# Shaping a nanobody against the kinase RsbW

RsbW is a bacterial serine/threonine-protein kinase, and this version, possibly a single domain of the full protein, came from Actinomycetes. The site in question was largely helical, with a run of acidic side chains beside a hydrophobic patch.

Target sequence: MSQIAGEPGSKDFVEVRLPAAGAYLSVLRTATAGLAARLDFTLDEIEDLRIAVDEACAILLQQAVPGSVLSCVFRLVGDSLWVTVSAPTTDGRAPERDTFAWTVLSALAGEVDSTVAEDKAVSISLHKKRGAGPGLS

Starting nanobody: ELQLVESGGGLVQAGGSLTVSCAASGFGIDDYLMHWSRQAPGKERELVATILRSEKTLYADTVKGRFTISRDNAKNTLYLQMNSLKPEDTAMYYCARRDADPWRIDYWGQGTQVTVSG

Backbone model:
Amino acid sequence: MSQIAGEPGSKDFVEVRLPAAGAYLSVLRTATAGLAARLDFTLDEIEDLRIAVDEACAILLQQAVPGSVLSCVFRLVGDSLWVTVSAPTTDGRAPERDTFAWTVLSALAGEVDSTVAEDKAVSISLHKKRGAGPGLS
Amino acid sequence: ELQLVESGGGLVQAGGSLTVSCAASGFGIDDYLMHWSRQAPGKERELVATILRSEKTLYADTVKGRFTISRDNAKNTLYLQMNSLKPEDTAMYYCARRDADPWRIDYWGQGTQVTVSG
């Protein structure tokens, strides 16, 4: 019997696709909270992650092709949540890293990166590992 | 009408302390992510400190341990307490509101000048 199921975390992902407009981002806030809760993140960690996802989306929406689709992939890997948001853009420029949004995103998510594809799609990837929490009570 | 009015800037000697404040009207400061930014002559505006709706605070590395952001919701006022001031902290200090929506626009005050001599 072949062992096909060697893919780490292949069944623990969620993709949400929605119009690239702010009116739809409440869906991402809910998904972020639910998936982080499934990984036993603390309430403070969940709030941090929701804010980080909001800032990443805000960055992409500034460049996104009007009427296009914003894609968000959540991957649950061990005690970590990986989030990649992507949108097609008109200019294909990497997000500026000396901005308020990037500063907040980096501070709350820990590890953040961006990529620009040949077709001018821009992606922002962030990673949050569940911590031990601030207290012992 | 939405307004942010900074005050409390001035001249201070290196190593000294100063508190600047920002009176907000037209909205509740506890409903938004609020921040202080600064701009020195010839430089880009840079984030100094932010306070989340939950009251969690974030600081730029250059001010961490020396500056404290806080708010008084009853007075609808944001504060930045600056200790151990250095000449490099000389700048125009701006209070700002970040909207909750993803196409966020910062709403800025007029700024208050902080000058650190020595």
């Amino acid at each position: 019997m072949s062992q096909i199921a060697g893919e780490p975390g292949s069944k623990d992902f969620v993709e949400v696709r929605l119009p690239a407009a702010g009116a739809y981002l409440s869906v991402l806030r809910t998904a972020t909270a639910g998936l982080a809760a499934r990984l036993d993140f603390t309430l403070d960690e969940i709030e941090d992650l929701r804010i980080a996802v909001d800032e990443a989306c805000a960055i992409l929406l500034q460049q996104a092709v009007p009427g296009s689709v914003l894609s968000c992939v959540f991957r649950l890997v061990g005690d970590s949540l990986w989030v990649t948001v992507s949108a097609p853009t008109t200019d294909g420029r990497a997000p500026e890293r000396d901005t308020f949004a990037w500063t907040v995103l980096s501070a709350l998510a820990g590890e953040v990166d961006s990529t620009v594809a040949e077709d001018k799609a821009v992606s922002i990837s962030l990673h949050k590992k569940r911590g031990a929490g601030p207290g012992l009570s | 009408e939405l307004q942010l009015v900074e005050s409390g800037g001035g001249l201070v000697q290196a190593g000294g302390s100063l508190t600047v404040s920002c009176a907000a009207s037209g909205f509740g400061i506890d409903d938004y992510l609020m921040h202080w930014s600064r701009q020195a002559p010839g430089k880009e505006r840079e984030l100094v400190a932010t306070i989340l709706r939950s009251e969690k605070t974030l600081y730029a590395d250059t001010v961490k341990g020396r500056f404290t952001i806080s708010r008084d919701n009853a007075k609808n006022t944001l504060y930045l307490q600056m200790n151990s001031l250095k000449p490099e902290d000389t700048a125009m200090y701006y209070c700002a509101r970040r909207d909750a929506d993803p196409w966020r626009i910062d709403y800025w005050g007029q700024g208050t000048q902080v000058t650190v001599s020595g």

Each mutant was compared with the incumbent, the best design up to that point. Every structure and every effect on binding came from computation, with nothing measured at the bench. Residues are numbered sequentially along each chain, not by an antibody scheme.

## 1. Asparagine in place of Arg104

Arg104, in the nanobody's CDR3 loop, formed a salt bridge with the target's Glu55. Asparagine was computed to be roughly neutral, and the incumbent stayed. It hydrogen-bonded to the backbone of target Asp54 and rested against Ala58, perhaps offsetting the lost charge pair.

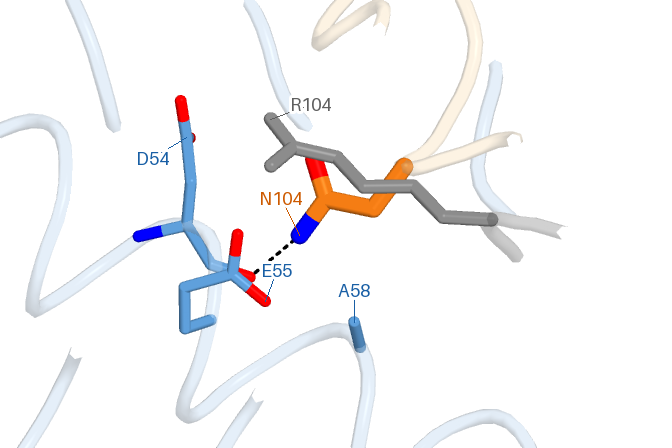
Asparagine (orange) in place of Arg104 (gray), with target Asp54, Glu55 and Ala58 (blue). These views use one predicted model apiece and draw its polar contacts as dashes; the text goes by what most predictions agree on, which may be fewer bonds.

## 2. Arginine in place of Lys56

In CDR2, Lys56 lay against the target's Asp48 and paired with its charge. The arginine mutant was less likely to bind, by the model. It could not be placed reliably, but keeping the positive charge was apparently not enough.

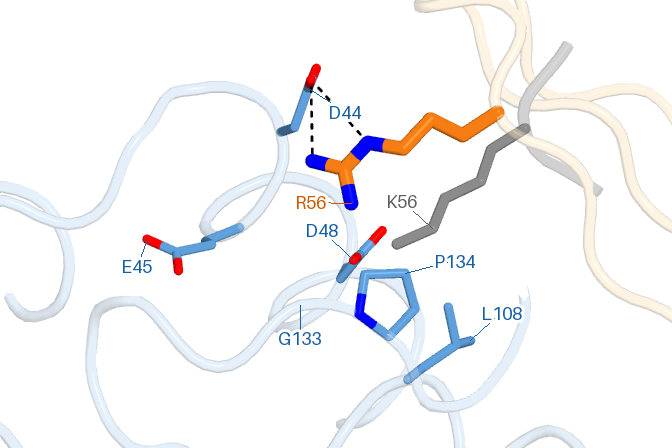
Arginine in place of Lys56, near target Asp44, Asp48 and Leu108.

## 3. Glycine in place of Leu33

Leu33 of CDR1 only grazed the target's Phe100. Removing its side chain was computed to be unfavorable and left the binding geometry uncertain. So light a contact explained little, though glycine may have loosened the loop.

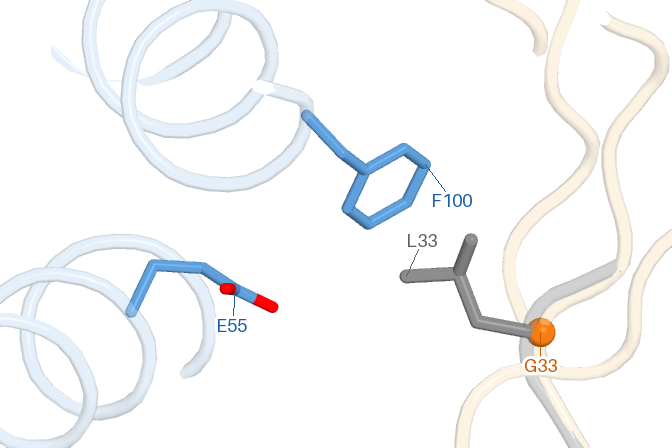
Glycine in place of Leu33, overlaid on the earlier pose with target Glu55 and Phe100.

## 4. Tyrosine in place of Arg98

Arg98 of CDR3 made a salt bridge with target Glu55 and leaned on Phe100. By the model, tyrosine made binding less likely. No dependable pose emerged, but a neutral ring could not have supplied that salt bridge.

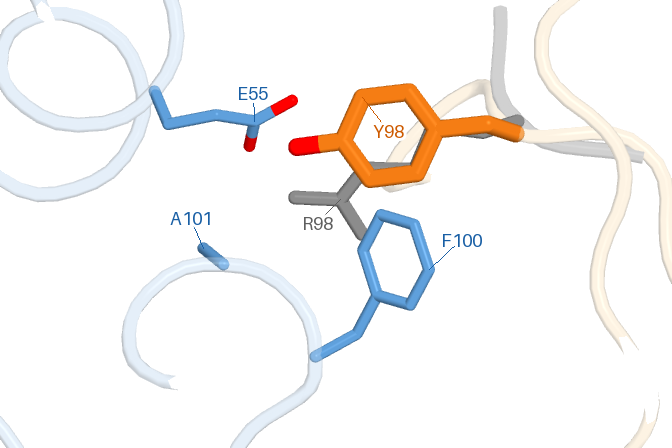
Tyrosine in place of Arg98, overlaid on the earlier pose with target Glu55 and Phe100.

## 5. Threonine in place of Trp103

The bulky Trp103 of CDR3 sat against the target's Gly22. Threonine was computed to be favorable, and this mutant became the incumbent. The new residue touched target Leu61, while the binder's Pro102 settled against target Asp54. A smaller side chain may have let the loop seat itself better in this pose.

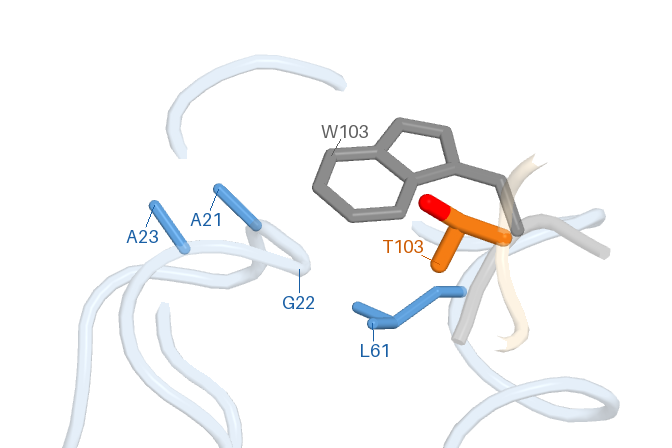
Threonine in place of Trp103, with target Gly22 and Leu61.

## 6. Isoleucine in place of Leu58

Leu58 of CDR2 covered the target's hydrophobic Val104, Ala107 and Leu108. With isoleucine the nanobody was more likely to bind, by the model, so the replacement joined Thr103 in the incumbent. Its partners were unchanged, which suggested that branching nearer the backbone simply fitted the same patch better.

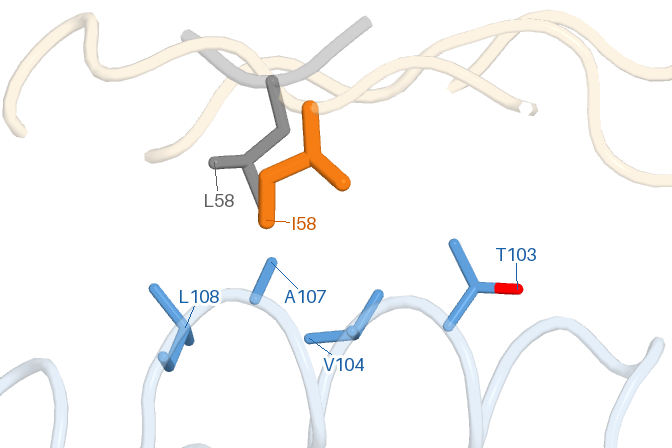
Isoleucine in place of Leu58, with target Val104, Ala107 and Leu108.

## 7. Glutamine in place of Pro102

Pro102 of CDR3 now nestled against target Leu25, Asp54 and Ala58. Its replacement was computed to be unfavorable. Glutamine hydrogen-bonded to target Glu47 and the nanobody shifted, so that target Phe100 met the binder's Thr50, Ile58 and Ala60 instead of His35 and Arg98. The new contacts seemingly did not repay the loss of proline's packing and rigidity.

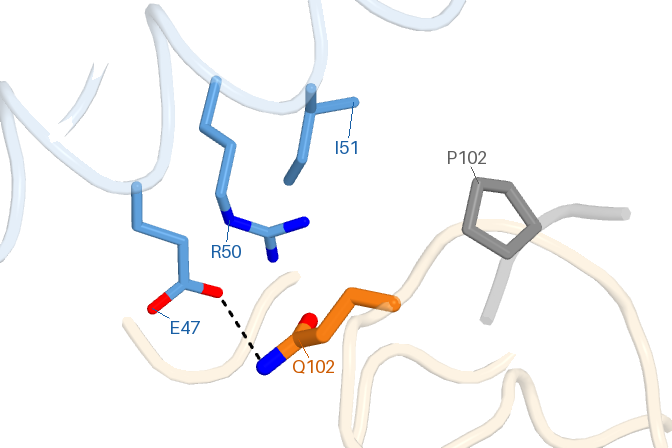
Glutamine in place of Pro102, with the old binder overlaid on the new pose near target Glu47, Arg50 and Ile51.

## 8. Isoleucine in place of His35, histidine in place of Thr50

His35 of CDR1 pressed on target Phe100, while Thr50 of CDR2 just brushed Phe100 and Val104. The double mutant was far less likely to bind, by the model. His50 reached Phe100, but Ile35 had no stable partner and the binder's Arg98 lost that ring. Disturbed packing around Phe100 was a plausible cause, though neither replacement could be blamed alone.

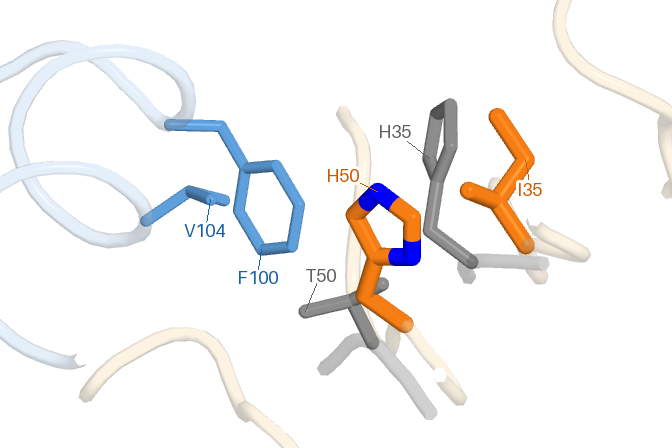
Isoleucine and histidine in place of His35 and Thr50, with target Phe100 and Val104.

## 9. Leucine in place of Arg98

The binder's Arg98 still spanned target Glu55 and Phe100. Leucine was computed to be strongly unfavorable, with no trustworthy placement. Like tyrosine, it offered hydrophobic surface without charge, suggesting that this incumbent relied on arginine's charge or reach.

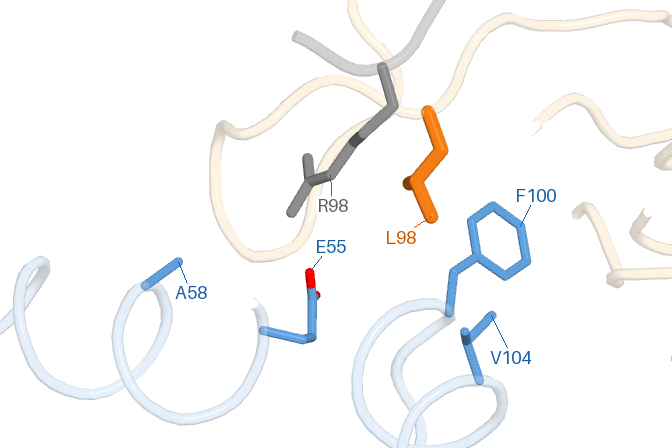
Leucine in place of Arg98, with target Glu55, Ala58 and Phe100.

## 10. Lysine in place of Thr103

The binder's Thr103 rested on target Leu61. Lysine lowered the modelled likelihood of binding. It found no lasting contact, and although the binder's Arg104 gained a salt bridge to target Glu55, neighboring loop residues came away from target Gly22 and Ala58. The lost packing probably outweighed the gain.

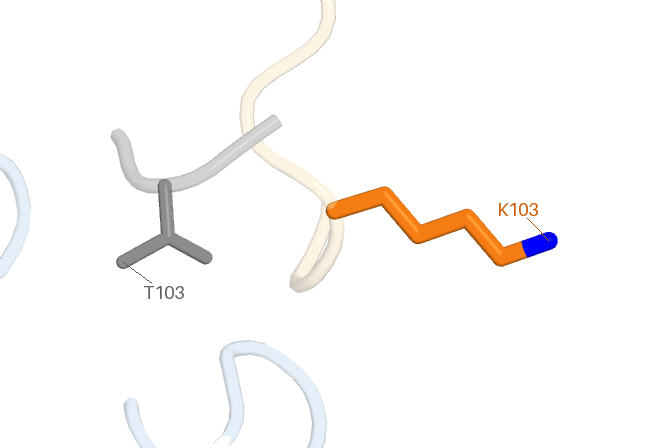
Lysine in place of Thr103, with the old binder overlaid on the new pose and no target residue close enough to draw.

## 11. Phenylalanine in place of Thr50

The binder's Thr50 skimmed target Phe100 and Val104. An aromatic ring here was computed to be unfavorable. It packed against both residues, so the contacts did not explain the result. As with histidine, a ring may have been too bulky for this spot.

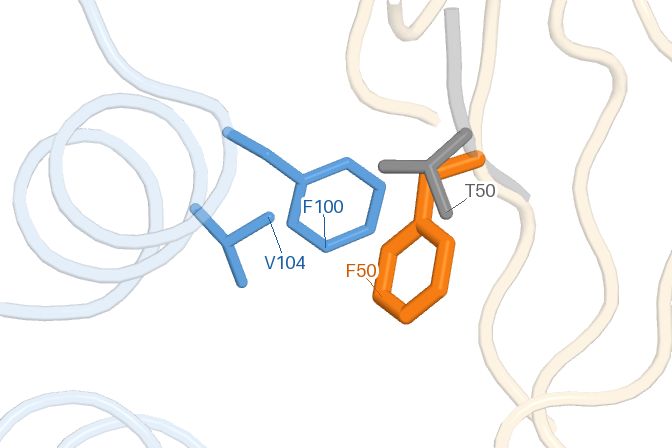
Phenylalanine in place of Thr50, with target Phe100 and Val104.

## 12. Lysine in place of Ser54, tyrosine in place of Arg98

Ser54 of CDR2 made glancing contact with target Asp44, while the binder's Arg98 engaged target Glu55 and Phe100. Together the replacements made binding far less likely, by the model, and gave no reliable pose. Tyrosine had already been unfavorable in an earlier incumbent, but lysine's share remained unknown.

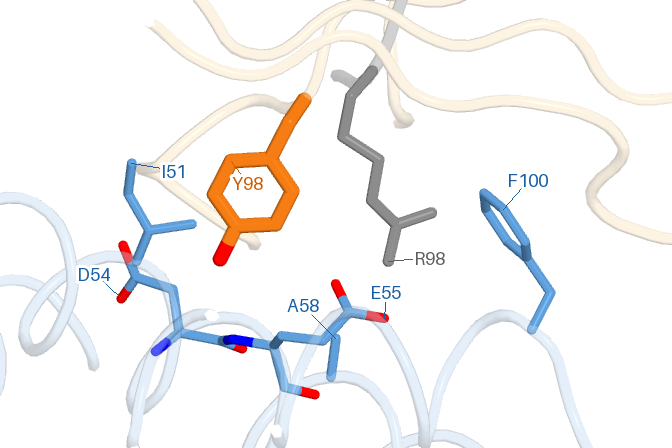
Tyrosine in place of Arg98, with target Ile51, Glu55 and Phe100.

## 13. Glutamine in place of Pro102, tyrosine in place of Thr103

In CDR3, Pro102 touched target Leu25, Asp54 and Ala58, and Thr103 touched target Leu61. The pair of replacements was computed to be favorable, and both entered the incumbent alongside Ile58.

Tyr103 lay across target Ile51, Asp54 and Glu55 and hydrogen-bonded to Glu55, while Gln102 scarcely reached target Arg29. The nanobody shifted, bringing its Thr50, Ile58 and Ala60 onto target Phe100. Its His35 left that ring, and its Arg98 gave up the salt bridge.

Glutamine alone had been unfavorable in the same incumbent, so tyrosine made the difference, probably by combining broad packing with a polar tip. Whether it needed glutamine beside it was not tested.

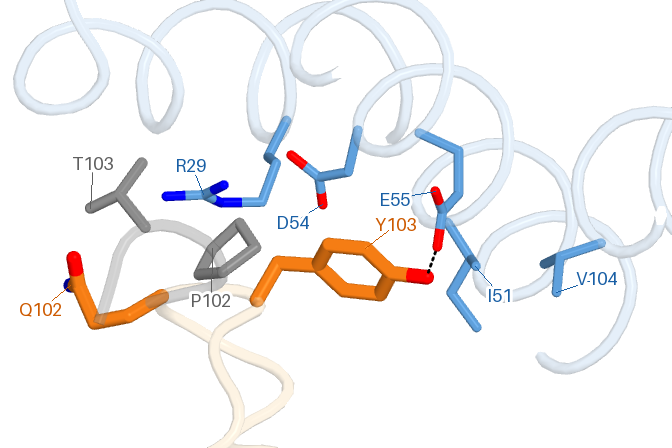
Glutamine and tyrosine in place of Pro102 and Thr103, with the old binder overlaid on the new pose near target Arg29, Ile51, Asp54 and Glu55.

## 14. Threonine in place of Ile58

The binder's Ile58 now contacted target Phe100, Val104, Ala107 and Leu108. By the model, the threonine mutant was far less likely to bind, and its pose was unresolved. Threonine kept the branching but was smaller and polar, presumably a poor match for so oily a patch.

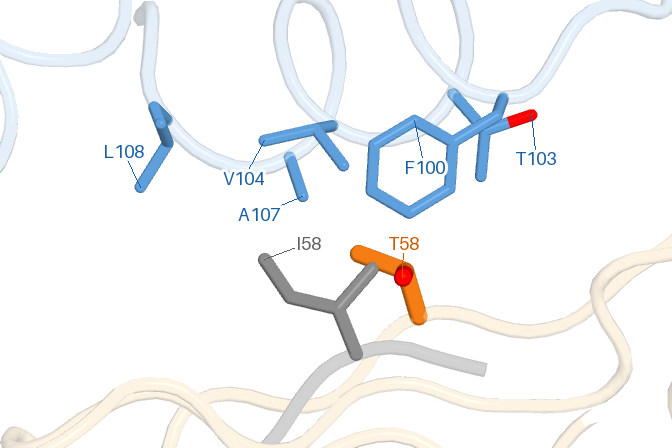
Threonine in place of Ile58, with target Phe100, Val104, Ala107 and Leu108.

## 15. Lysine in place of Leu52

Leu52 of CDR2 bridged the target's Ile51 and Leu108. Lysine was computed to be strongly unfavorable. In a shifted pose, it formed salt bridges with target Asp44 and Asp48 and a hydrogen bond to the Asp44 backbone, while the binder's Lys56 lost its own pairing with Asp48. These polar contacts were probably poor compensation for leucine's hydrophobic packing.

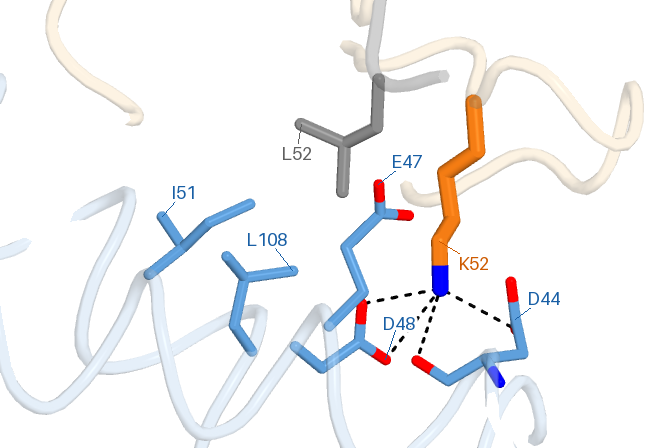
Lysine in place of Leu52, with target Asp44, Asp48, Ile51 and Leu108.

## 16. Lysine in place of Ser54, tryptophan in place of Lys56

The binder's Ser54 lay against target Asp44, and its Lys56 paired with target Asp48 near the like-charged Lys128. Replacing both left the nanobody much less likely to bind, by the model, with no convincing pose. Losing the salt bridge may have contributed, but the two effects could not be separated.

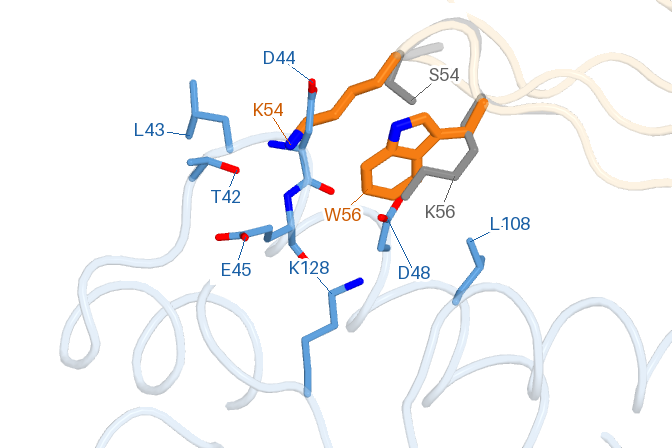
Lysine and tryptophan in place of Ser54 and Lys56, overlaid on the earlier pose with target Asp44, Asp48 and Lys128.

## 17. Leucine in place of Gln102, isoleucine in place of Tyr103

In CDR3, Gln102 grazed target Arg29, and Tyr103 held target Ile51, Asp54 and Glu55. The aliphatic pair was computed to be highly unfavorable. Leu102 still only brushed Arg29, while Ile103 met target Leu25, Asp54 and Ala58, and the binder's Arg98 regained its salt bridge. Losing tyrosine's ring and hydrogen bond was a likely cost, although neither replacement was tested alone.

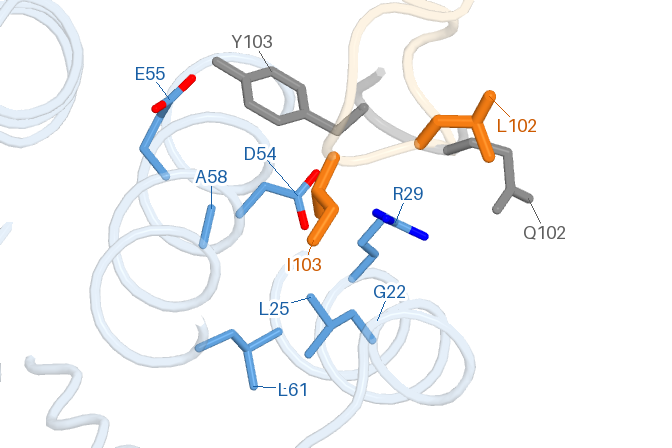
Leucine and isoleucine in place of Gln102 and Tyr103, with target Leu25, Arg29, Asp54, Glu55 and Ala58.

## The best design and what RsbW asked of it

Mutant 13 was the best overall and was far more likely to bind than the start, by the model. It carried isoleucine in place of Leu58, glutamine in place of Pro102 and tyrosine in place of Trp103, and its interface was predicted with confidence.

Final sequence: ELQLVESGGGLVQAGGSLTVSCAASGFGIDDYLMHWSRQAPGKERELVATILRSEKTIYADTVKGRFTISRDNAKNTLYLQMNSLKPEDTAMYYCARRDADQYRIDYWGQGTQVTVSG

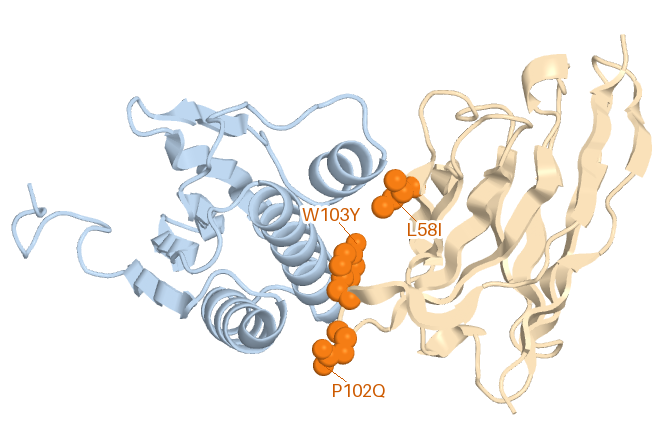
The final complex, with the target pale blue, the binder pale orange and side chains differing from the start as orange spheres.

The predictions favored aliphatic side chains on the hydrophobic patch: binder Ile58 over target Phe100, Val104, Ala107 and Leu108, and binder Leu52 between target Ile51 and Leu108. The nanobody's Leu47, Thr50 and Ala60 also gathered around Phe100.

Along the acidic stretch, they favored Tyr103, with Gln102 beside it, packing against the helix and hydrogen-bonding to target Glu55. The binder's Lys56 paired with target Asp48, and its untested Arg53 with target Glu47. Binder Arg98 resisted replacement in the earlier pose, though its salt bridge was absent from the final one.

The predictions argued against polar residues at binder positions 52 and 58, rings at 50 and glycine at 33. Extra positive charge brought no computed benefit wherever it was tried, despite the acidic surface. They favored well-fitted hydrophobic packing, with polar contacts added where they left that packing intact.